The target is an acylphosphatase-like domain-containing protein from an unclassified Micrarchaeota archaeon, possibly just one domain of it. The site lies mainly on β-strands that mix hydrophobic and polar side chains, with loops alongside.

Target sequence: MSEMVQTTVMVQGDVDSQKFKAACTNAARALALKGTINPLGQGSAKVVVRGRKDAITAFTAKLSGMGAETVNVLHTIPVNQAKQGYLNFTT

Starting nanobody (VHH): QVQLQESGGGLVQAGGSLRLSCAASGNPYEFLVLGWYRQAPGKEREFVAAIGWLGNTAYADSVKGRFTISRDNAKNTVYLQMNSLKPEDTAVYYCASFNGDYWGQGTQVTVSS

Predicted structure:
Amino acid sequence: MSEMVQTTVMVQGDVDSQKFKAACTNAARALALKGTINPLGQGSAKVVVRGRKDAITAFTAKLSGMGAETVNVLHTIPVNQAKQGYLNFTT
Amino acid sequence: QVQLQESGGGLVQAGGSLRLSCAASGNPYEFLVLGWYRQAPGKEREFVAAIGWLGNTAYADSVKGRFTISRDNAKNTVYLQMNSLKPEDTAVYYCASFNGDYWGQGTQVTVSS
């Protein structure tokens, strides 16, 4: 069974649109991931996801197909060390 | 609580270098990911660079190859080394935490031609 982690990802590209946010939300929910997406402006966004490590790996692989030109994983931490709680995936 | 304090801004000639510092204090779990943003007059704030606790980085395309972000976790400090500066790099530079949405007050960088 895969470890529960929280991963912070920076994405760049066509990532400010409602289309991208909806695609992220749908993909995260399909993979039972919680977290959030926060636009940072100028084609950049921060995505925080919490869930199974294998699900997060699948999620980050999908980001390129949804409009992200670059995907940079900045940090991964086990859930028991993460401060922020998430009940679902929000935009 | 988190406090972020930028320093190192100033006036520099085009082609020159500056090093910005961001000293963070408070709960370390609020600075696992830190970044730099900038805002020029009349423009939207834009992402410059970010760094995770273990050193993973991301850069805006406009600064790749010229700017380097680094951190010293023992000092809770993040650095932005800015080389080959151009007049279009003129802006207020803000340090920010990604987890807590905390921002510093900004430091002015002015690049003269």
């Amino acid at each position: 069974m895969s470890e529960m982690v929280q991963t912070t990802v920076m994405v760049q590209g066509d990532v400010d649109s409602q289309k991208f946010k909806a695609a992220c939300t749908n993909a995260a929910r399909a993979l039972a991931l919680k977290g959030t997406i926060n636009p940072l402006g100028q084609g950049s966004a921060k995505v925080v996801v919490r869930g199974r490590k294998d699900a997060i790996t699948a999620f980050t692989a999908k980001l390129s197909g949804m409009g992200a030109e670059t995907v940079n994983v900045l940090h991964t931490i086990p859930v028991n060390q993460a401060k922020q709680g998430y009940l679902n995936f929000t935009t | 609580q988190v406090q972020l304090q930028e320093s190192g801004g100033g006036l520099v000639q085009a082609g020159g270098s500056l090093r910005l510092s961001c000293a963070a204090s408070g709960n370390p779990y609020e600075f696992l990911v830190l970044g730099w943003y900038r805002q020029a007059p009349g423009k939207e704030r834009e992402f410059v660079a970010a760094i995770g606790w273990l050193g993973n980085t991301a850069y805006a395309d406009s600064v790749k190859g010229r700017f380097t972000i680094s951190r010293d976790n023992a000092k809770n400090t993040v650095y932005l080394q800015m080389n080959s500066l151009k007049p279009e790099d003129t802006a207020v530079y803000y340090c920010a935490s990604f987890n807590g949405d905390y921002w510093g007050q900004g430091t002015q960088v002015t690049v003269s031609s």

Numbering is sequential along each chain, not an antibody scheme. All structures and binding effects here come from computation rather than measurement. Each mutant is made from, and compared with, the template, meaning the best design so far. Mutations are always in the nanobody.

The A50R+G52L+Y59F mutant is predicted to bind more weakly than the starting template. Ala50 and Gly52 in CDR2 graze the target's Leu74, and Tyr59 grazes its Gln12. The mutant has no reliable modelled placement, so its contacts are unknown. Crowding near Leu74 is plausible, but no single mutation can be blamed.

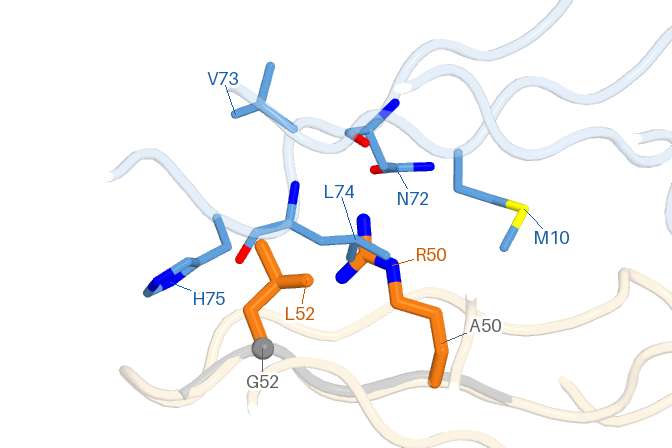
G52L and A50R overlaid on the template's pose near target Met10 and Leu74, with old side chains gray, new ones orange and target residues blue. Only one of the repeated predictions is pictured each time, with dashes for its possible hydrogen bonds; some don't hold up in repeat predictions, and the text doesn't count them.

For E30D+L32Y+L54Y, binding is expected to be much stronger than the template's. In CDR1, Asp30 keeps the salt bridge to target Lys83, while Tyr32 extends Leu32's contact with target His75 to include Ile77. In CDR2, Tyr54 lies against His75, which Leu54 only brushed. Aromatic rings offer a histidine broad, flat surfaces, which may explain the gain, though the mutations are not separated. Elsewhere, the nanobody's Phe47 meets Leu40, its Tyr59 makes a backbone hydrogen bond with Gln12, and its Asp101 pairs with Lys46. This mutant becomes the template.

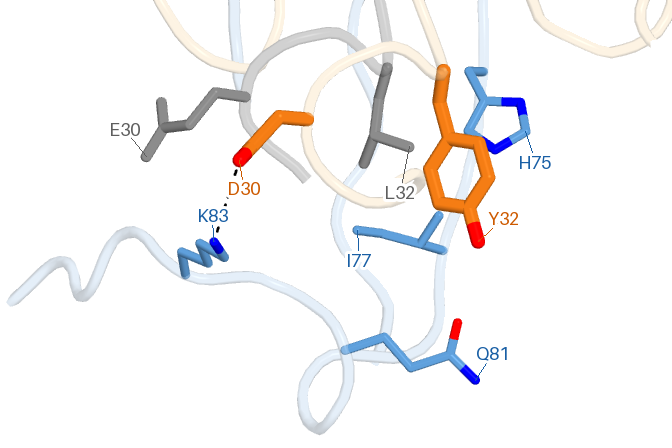
L32Y and E30D beside target His75, Ile77 and Lys83.

The predicted effect of F98L is weaker binding. Leu98 in CDR3 retains the phenylalanine's contact and backbone hydrogen bond with target Lys46 but no longer reaches Met10, suggesting that this hydrophobic patch needs the larger ring. The nanobody also loses Phe47's contact with Ser44 and Asp101's salt bridge. Phe98 stays.

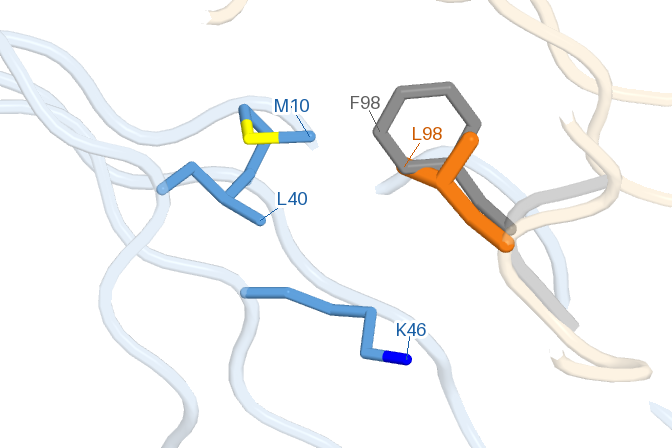
F98L with target Met10, Leu40 and Lys46.

Y59L has about the same predicted affinity as the template. Leucine keeps this CDR2 position's backbone hydrogen bond with target Gln12, so the ring seems to add little. The template is unchanged.

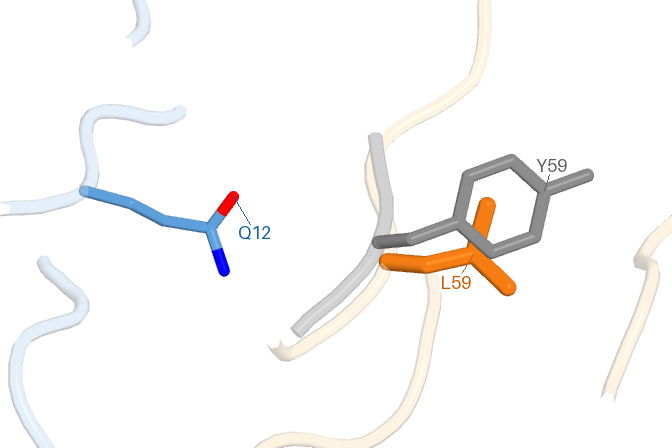
Y59L next to target Gln12.

The Y59Q mutant's modelled grip is neither noticeably tighter nor looser. Gln59 only skims target Gln12 and lacks the hydrogen bond, which therefore appears dispensable too. Tyr59 is retained.

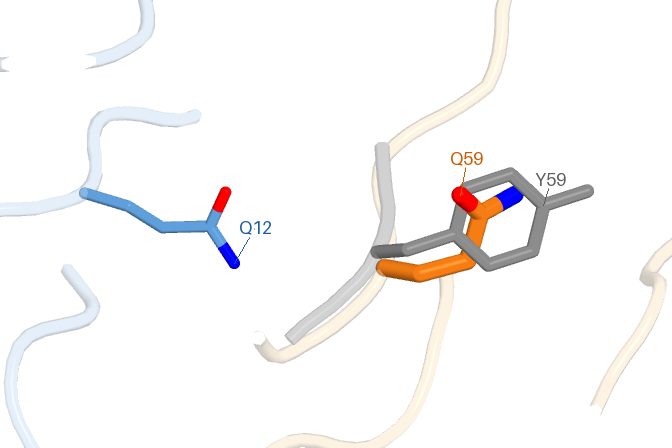
Y59Q next to target Gln12.

Y29K+Y54E is predicted to bind more weakly than the template. Lys29 in CDR1 touches target Gln81 as the tyrosine did, while Glu54 trades the ring's packing against His75 for a hydrogen bond. The nanobody gains contacts from Asp30 to Lys83 and Glu46 to Gln42, but loses those from Phe47 to Ser44 and Asp101 to Lys46. Either the missing ring or the added positive charge in the vicinity of Lys83 could be responsible. Neither mutation is kept.

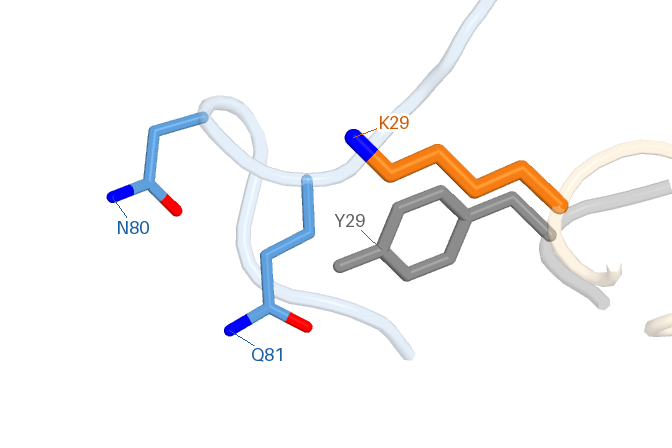
Y29K near target Asn80 and Gln81.

With Y32G, binding is expected to be far weaker. Glycine removes the side chain that covers target His75 and Ile77, and the complex can no longer be modelled with confidence. Lost packing is the simplest explanation, though glycine may also loosen CDR1. Tyr32 stays.

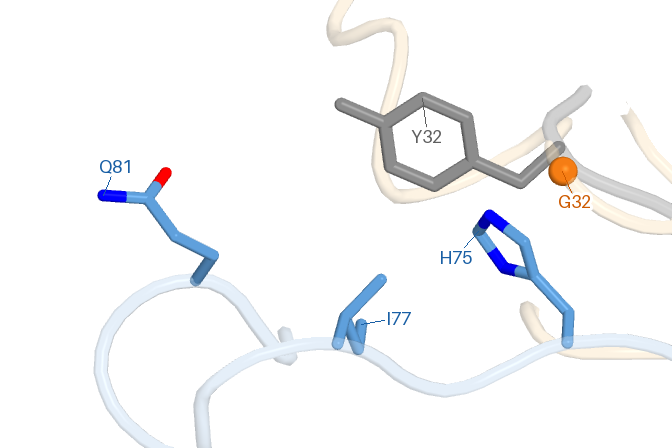
Y32G with target His75, Ile77 and Gln81.

The modelled effect of Y29E is to strengthen binding. The contacts do not explain this: Glu29 makes less contact with target Gln81 than the tyrosine did, and the nanobody loses Tyr59's hydrogen bond and Phe98's packing against Lys46. Longer-range attraction to target Lys83 is one possibility, consistent with the result for the Lys29-containing mutant. Y29E joins the template.

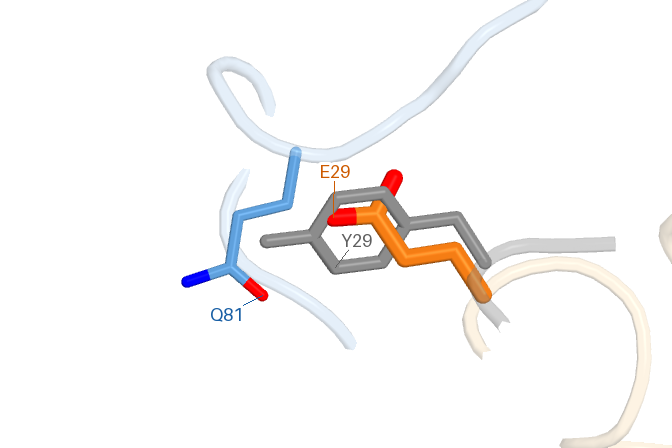
Y29E beside target Gln81.

The computed affinity of Y54F+N56M+Y59L is far below the template's. Phe54 still lies against target His75. Met56 touches Val73 and Leu74 but cannot reproduce Asn56's hydrogen bond to the Val73 backbone. The nanobody's Phe47 also loses its backbone hydrogen bond with Leu40 and its contact with Ser44. Leu59 regains the bond to Gln12, and Val33 and Phe98 add packing, apparently without compensating. Since Y59L alone was neutral on the previous template, suspicion falls on the loss of Asn56's amide or Tyr54's hydroxyl. The template stands.

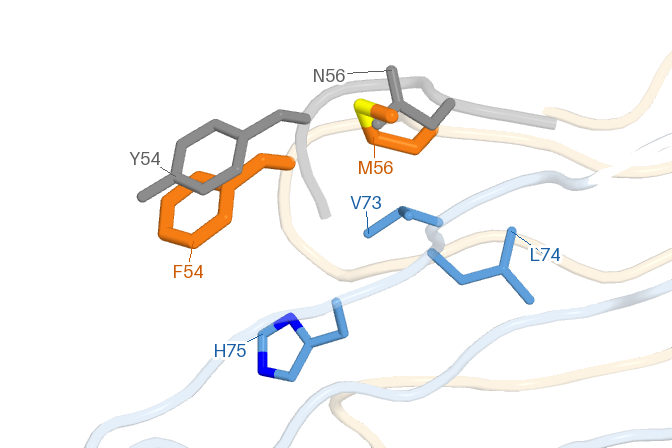
N56M and Y54F along target Val73, Leu74 and His75.

G52F+Y54H+N56I has a much looser predicted grip than the template. No dependable binding arrangement emerges. Phe52 adds bulk where glycine sits by target Leu74, His54 puts a smaller ring beside His75, and Ile56 has no side-chain group to hydrogen-bond with Val73. Any of these could contribute, and none is kept.

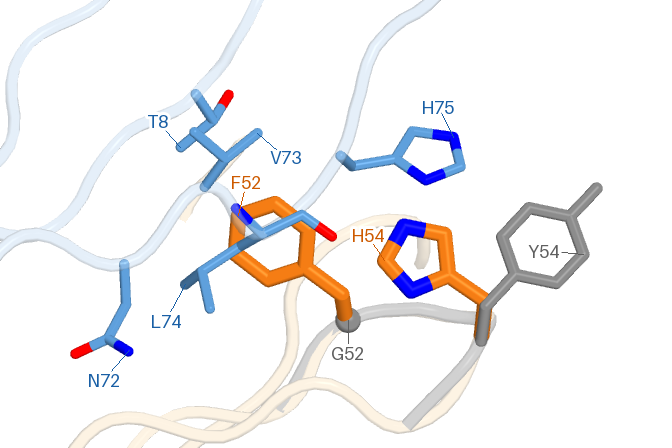
G52F and Y54H overlaid on the template's pose near target Val73, Leu74 and His75.

The E29Q mutant is predicted to bind more weakly than the template. Glu29 just brushes target Gln81, whereas Gln29 rests against Lys83. The nanobody's Trp53 gains contact with His75, while its Phe47 loses the backbone bond to Leu40. Glutamine is nearly glutamate's shape without the charge, which supports an electrostatic role for this position. Glu29 stays.

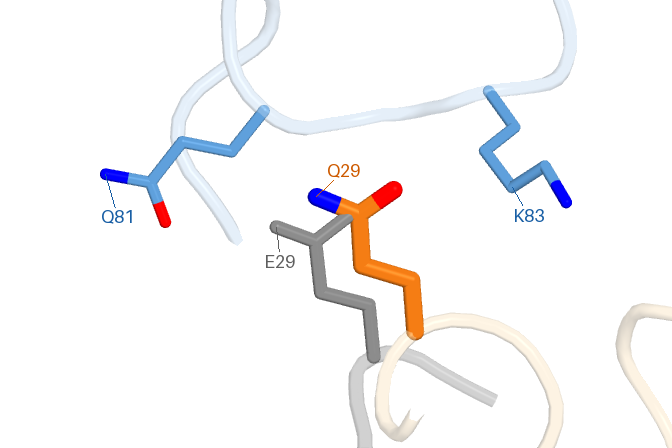
E29Q with target Gln81 and Lys83.

For A50V+D101W, we'd expect binding to be much weaker. The mutant finds no convincing position on the target. Valine may crowd target Met10 and Leu74, which Ala50 lightly touches, and tryptophan gives up the salt bridge from CDR3's Asp101 to target Lys46. Their effects cannot be separated, and the template is unchanged.

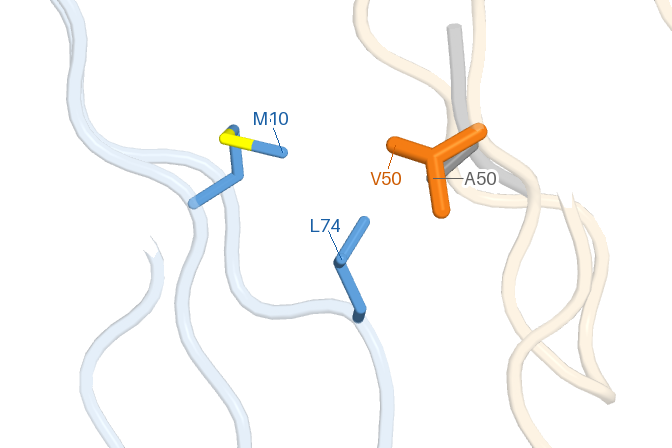
A50V near target Met10 and Leu74.

The predicted effect of F31L+N99D is stronger binding. Position 31 in CDR1 has no lasting target contact before or after. In CDR3, Asp99 comes within marginal reach of target Lys83, where Asn99 had no steady partner, and the nanobody's Tyr102 gains a hydrogen bond to that lysine. Extra negative charge may suit this region, although an indirect effect of Leu31 cannot be excluded. Both mutations enter the template.

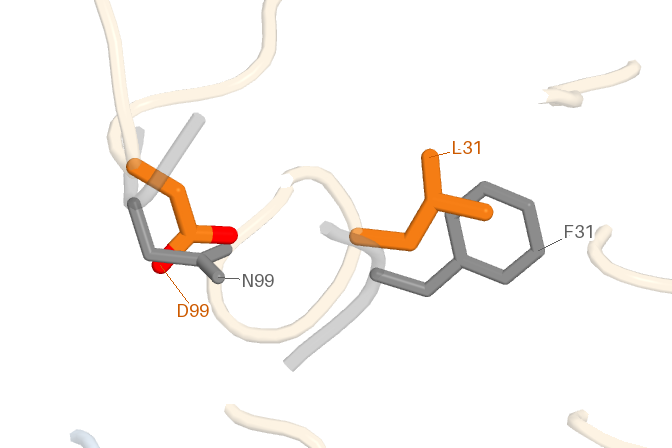
N99D and F31L, with no target residue close enough to be drawn.

F98L+Y102H has lower predicted affinity than the template. Leu98 keeps the backbone hydrogen bond and rests against target Lys46, but gives up Met10 and Leu40. The shorter His102 loses the bond to Lys83, while the nanobody's Tyr59 recovers its bond with Gln12. F98L was already unfavorable alone, so the cost of Y102H is uncertain. Neither is kept.

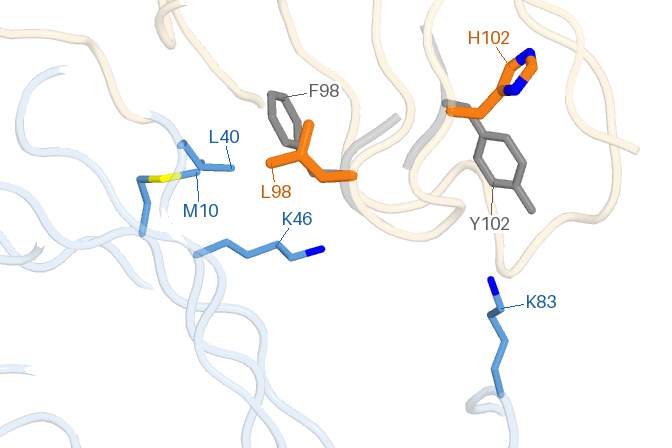
F98L and Y102H with target Met10, Leu40, Lys46 and Lys83.

The expected grip of A50Y+W53I+N56I is far looser than before. Its placement is too uncertain to assign contacts. These CDR2 mutations put a large ring by target Met10 and Leu74, remove an indole from His75 and eliminate the amide that bonds to Val73. Each is a plausible liability, and the template stands.

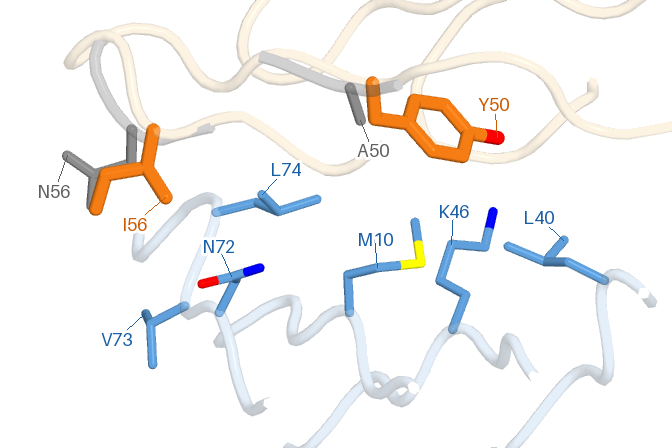
A50Y and N56I among target Met10, Asn72, Val73 and Leu74.

A58W is predicted to bind far more weakly than the template. Ala58 in CDR2 fits against target Met10 and Asn72, and with tryptophan there no trustworthy complex is obtained. The space probably cannot hold so large a side chain. Ala58 stays.

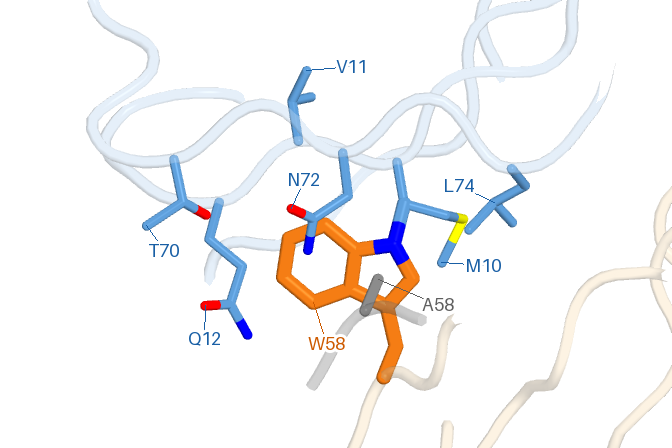
A58W with target Met10, Gln12, Asn72 and Leu74.

The best design overall is Y29E+E30D+F31L+L32Y+L54Y+N99D. It is predicted to bind far better than the start, with a confidently modelled interface.

Final sequence: QVQLQESGGGLVQAGGSLRLSCAASGNPEDLYVLGWYRQAPGKEREFVAAIGWYGNTAYADSVKGRFTISRDNAKNTVYLQMNSLKPEDTAVYYCASFDGDYWGQGTQVTVSS

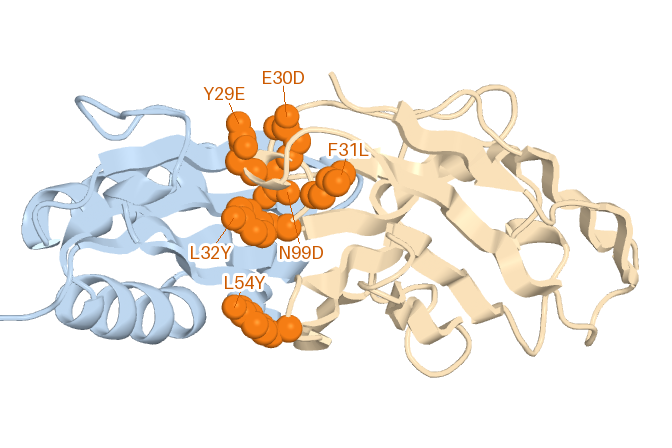
The final complex, with the target pale blue, the nanobody pale orange and side chains that differ from the start as orange spheres.

The predictions favor aromatic cover for target His75, supplied by the nanobody's Tyr32, Trp53 and Tyr54, with Tyr32 also reaching Ile77. Target Met10 and Leu40 suit large hydrophobic rings, here Phe98 and framework Phe47, with Tyr37 also against Leu40. The nanobody's Val33 covers Thr8 and Leu74, and its Asn56 supplies a short polar side chain for the Val73 backbone. Around target Lys83, the models prefer acidic and hydrogen-bonding partners: Glu29, Asp30, Tyr102 and possibly Asp99. Nanobody position 59 tolerates varied side chains, and the closeness of its Asp61 to target Glu69 remains an untested like-charge pairing.

The predictions argue against stripping the rings from nanobody positions 32 and 98, neutralizing Glu29 or putting bulk at 58. They also disfavor enlarging Ala50 or Gly52 and making Asn56 hydrophobic, though that evidence comes only from combined mutations.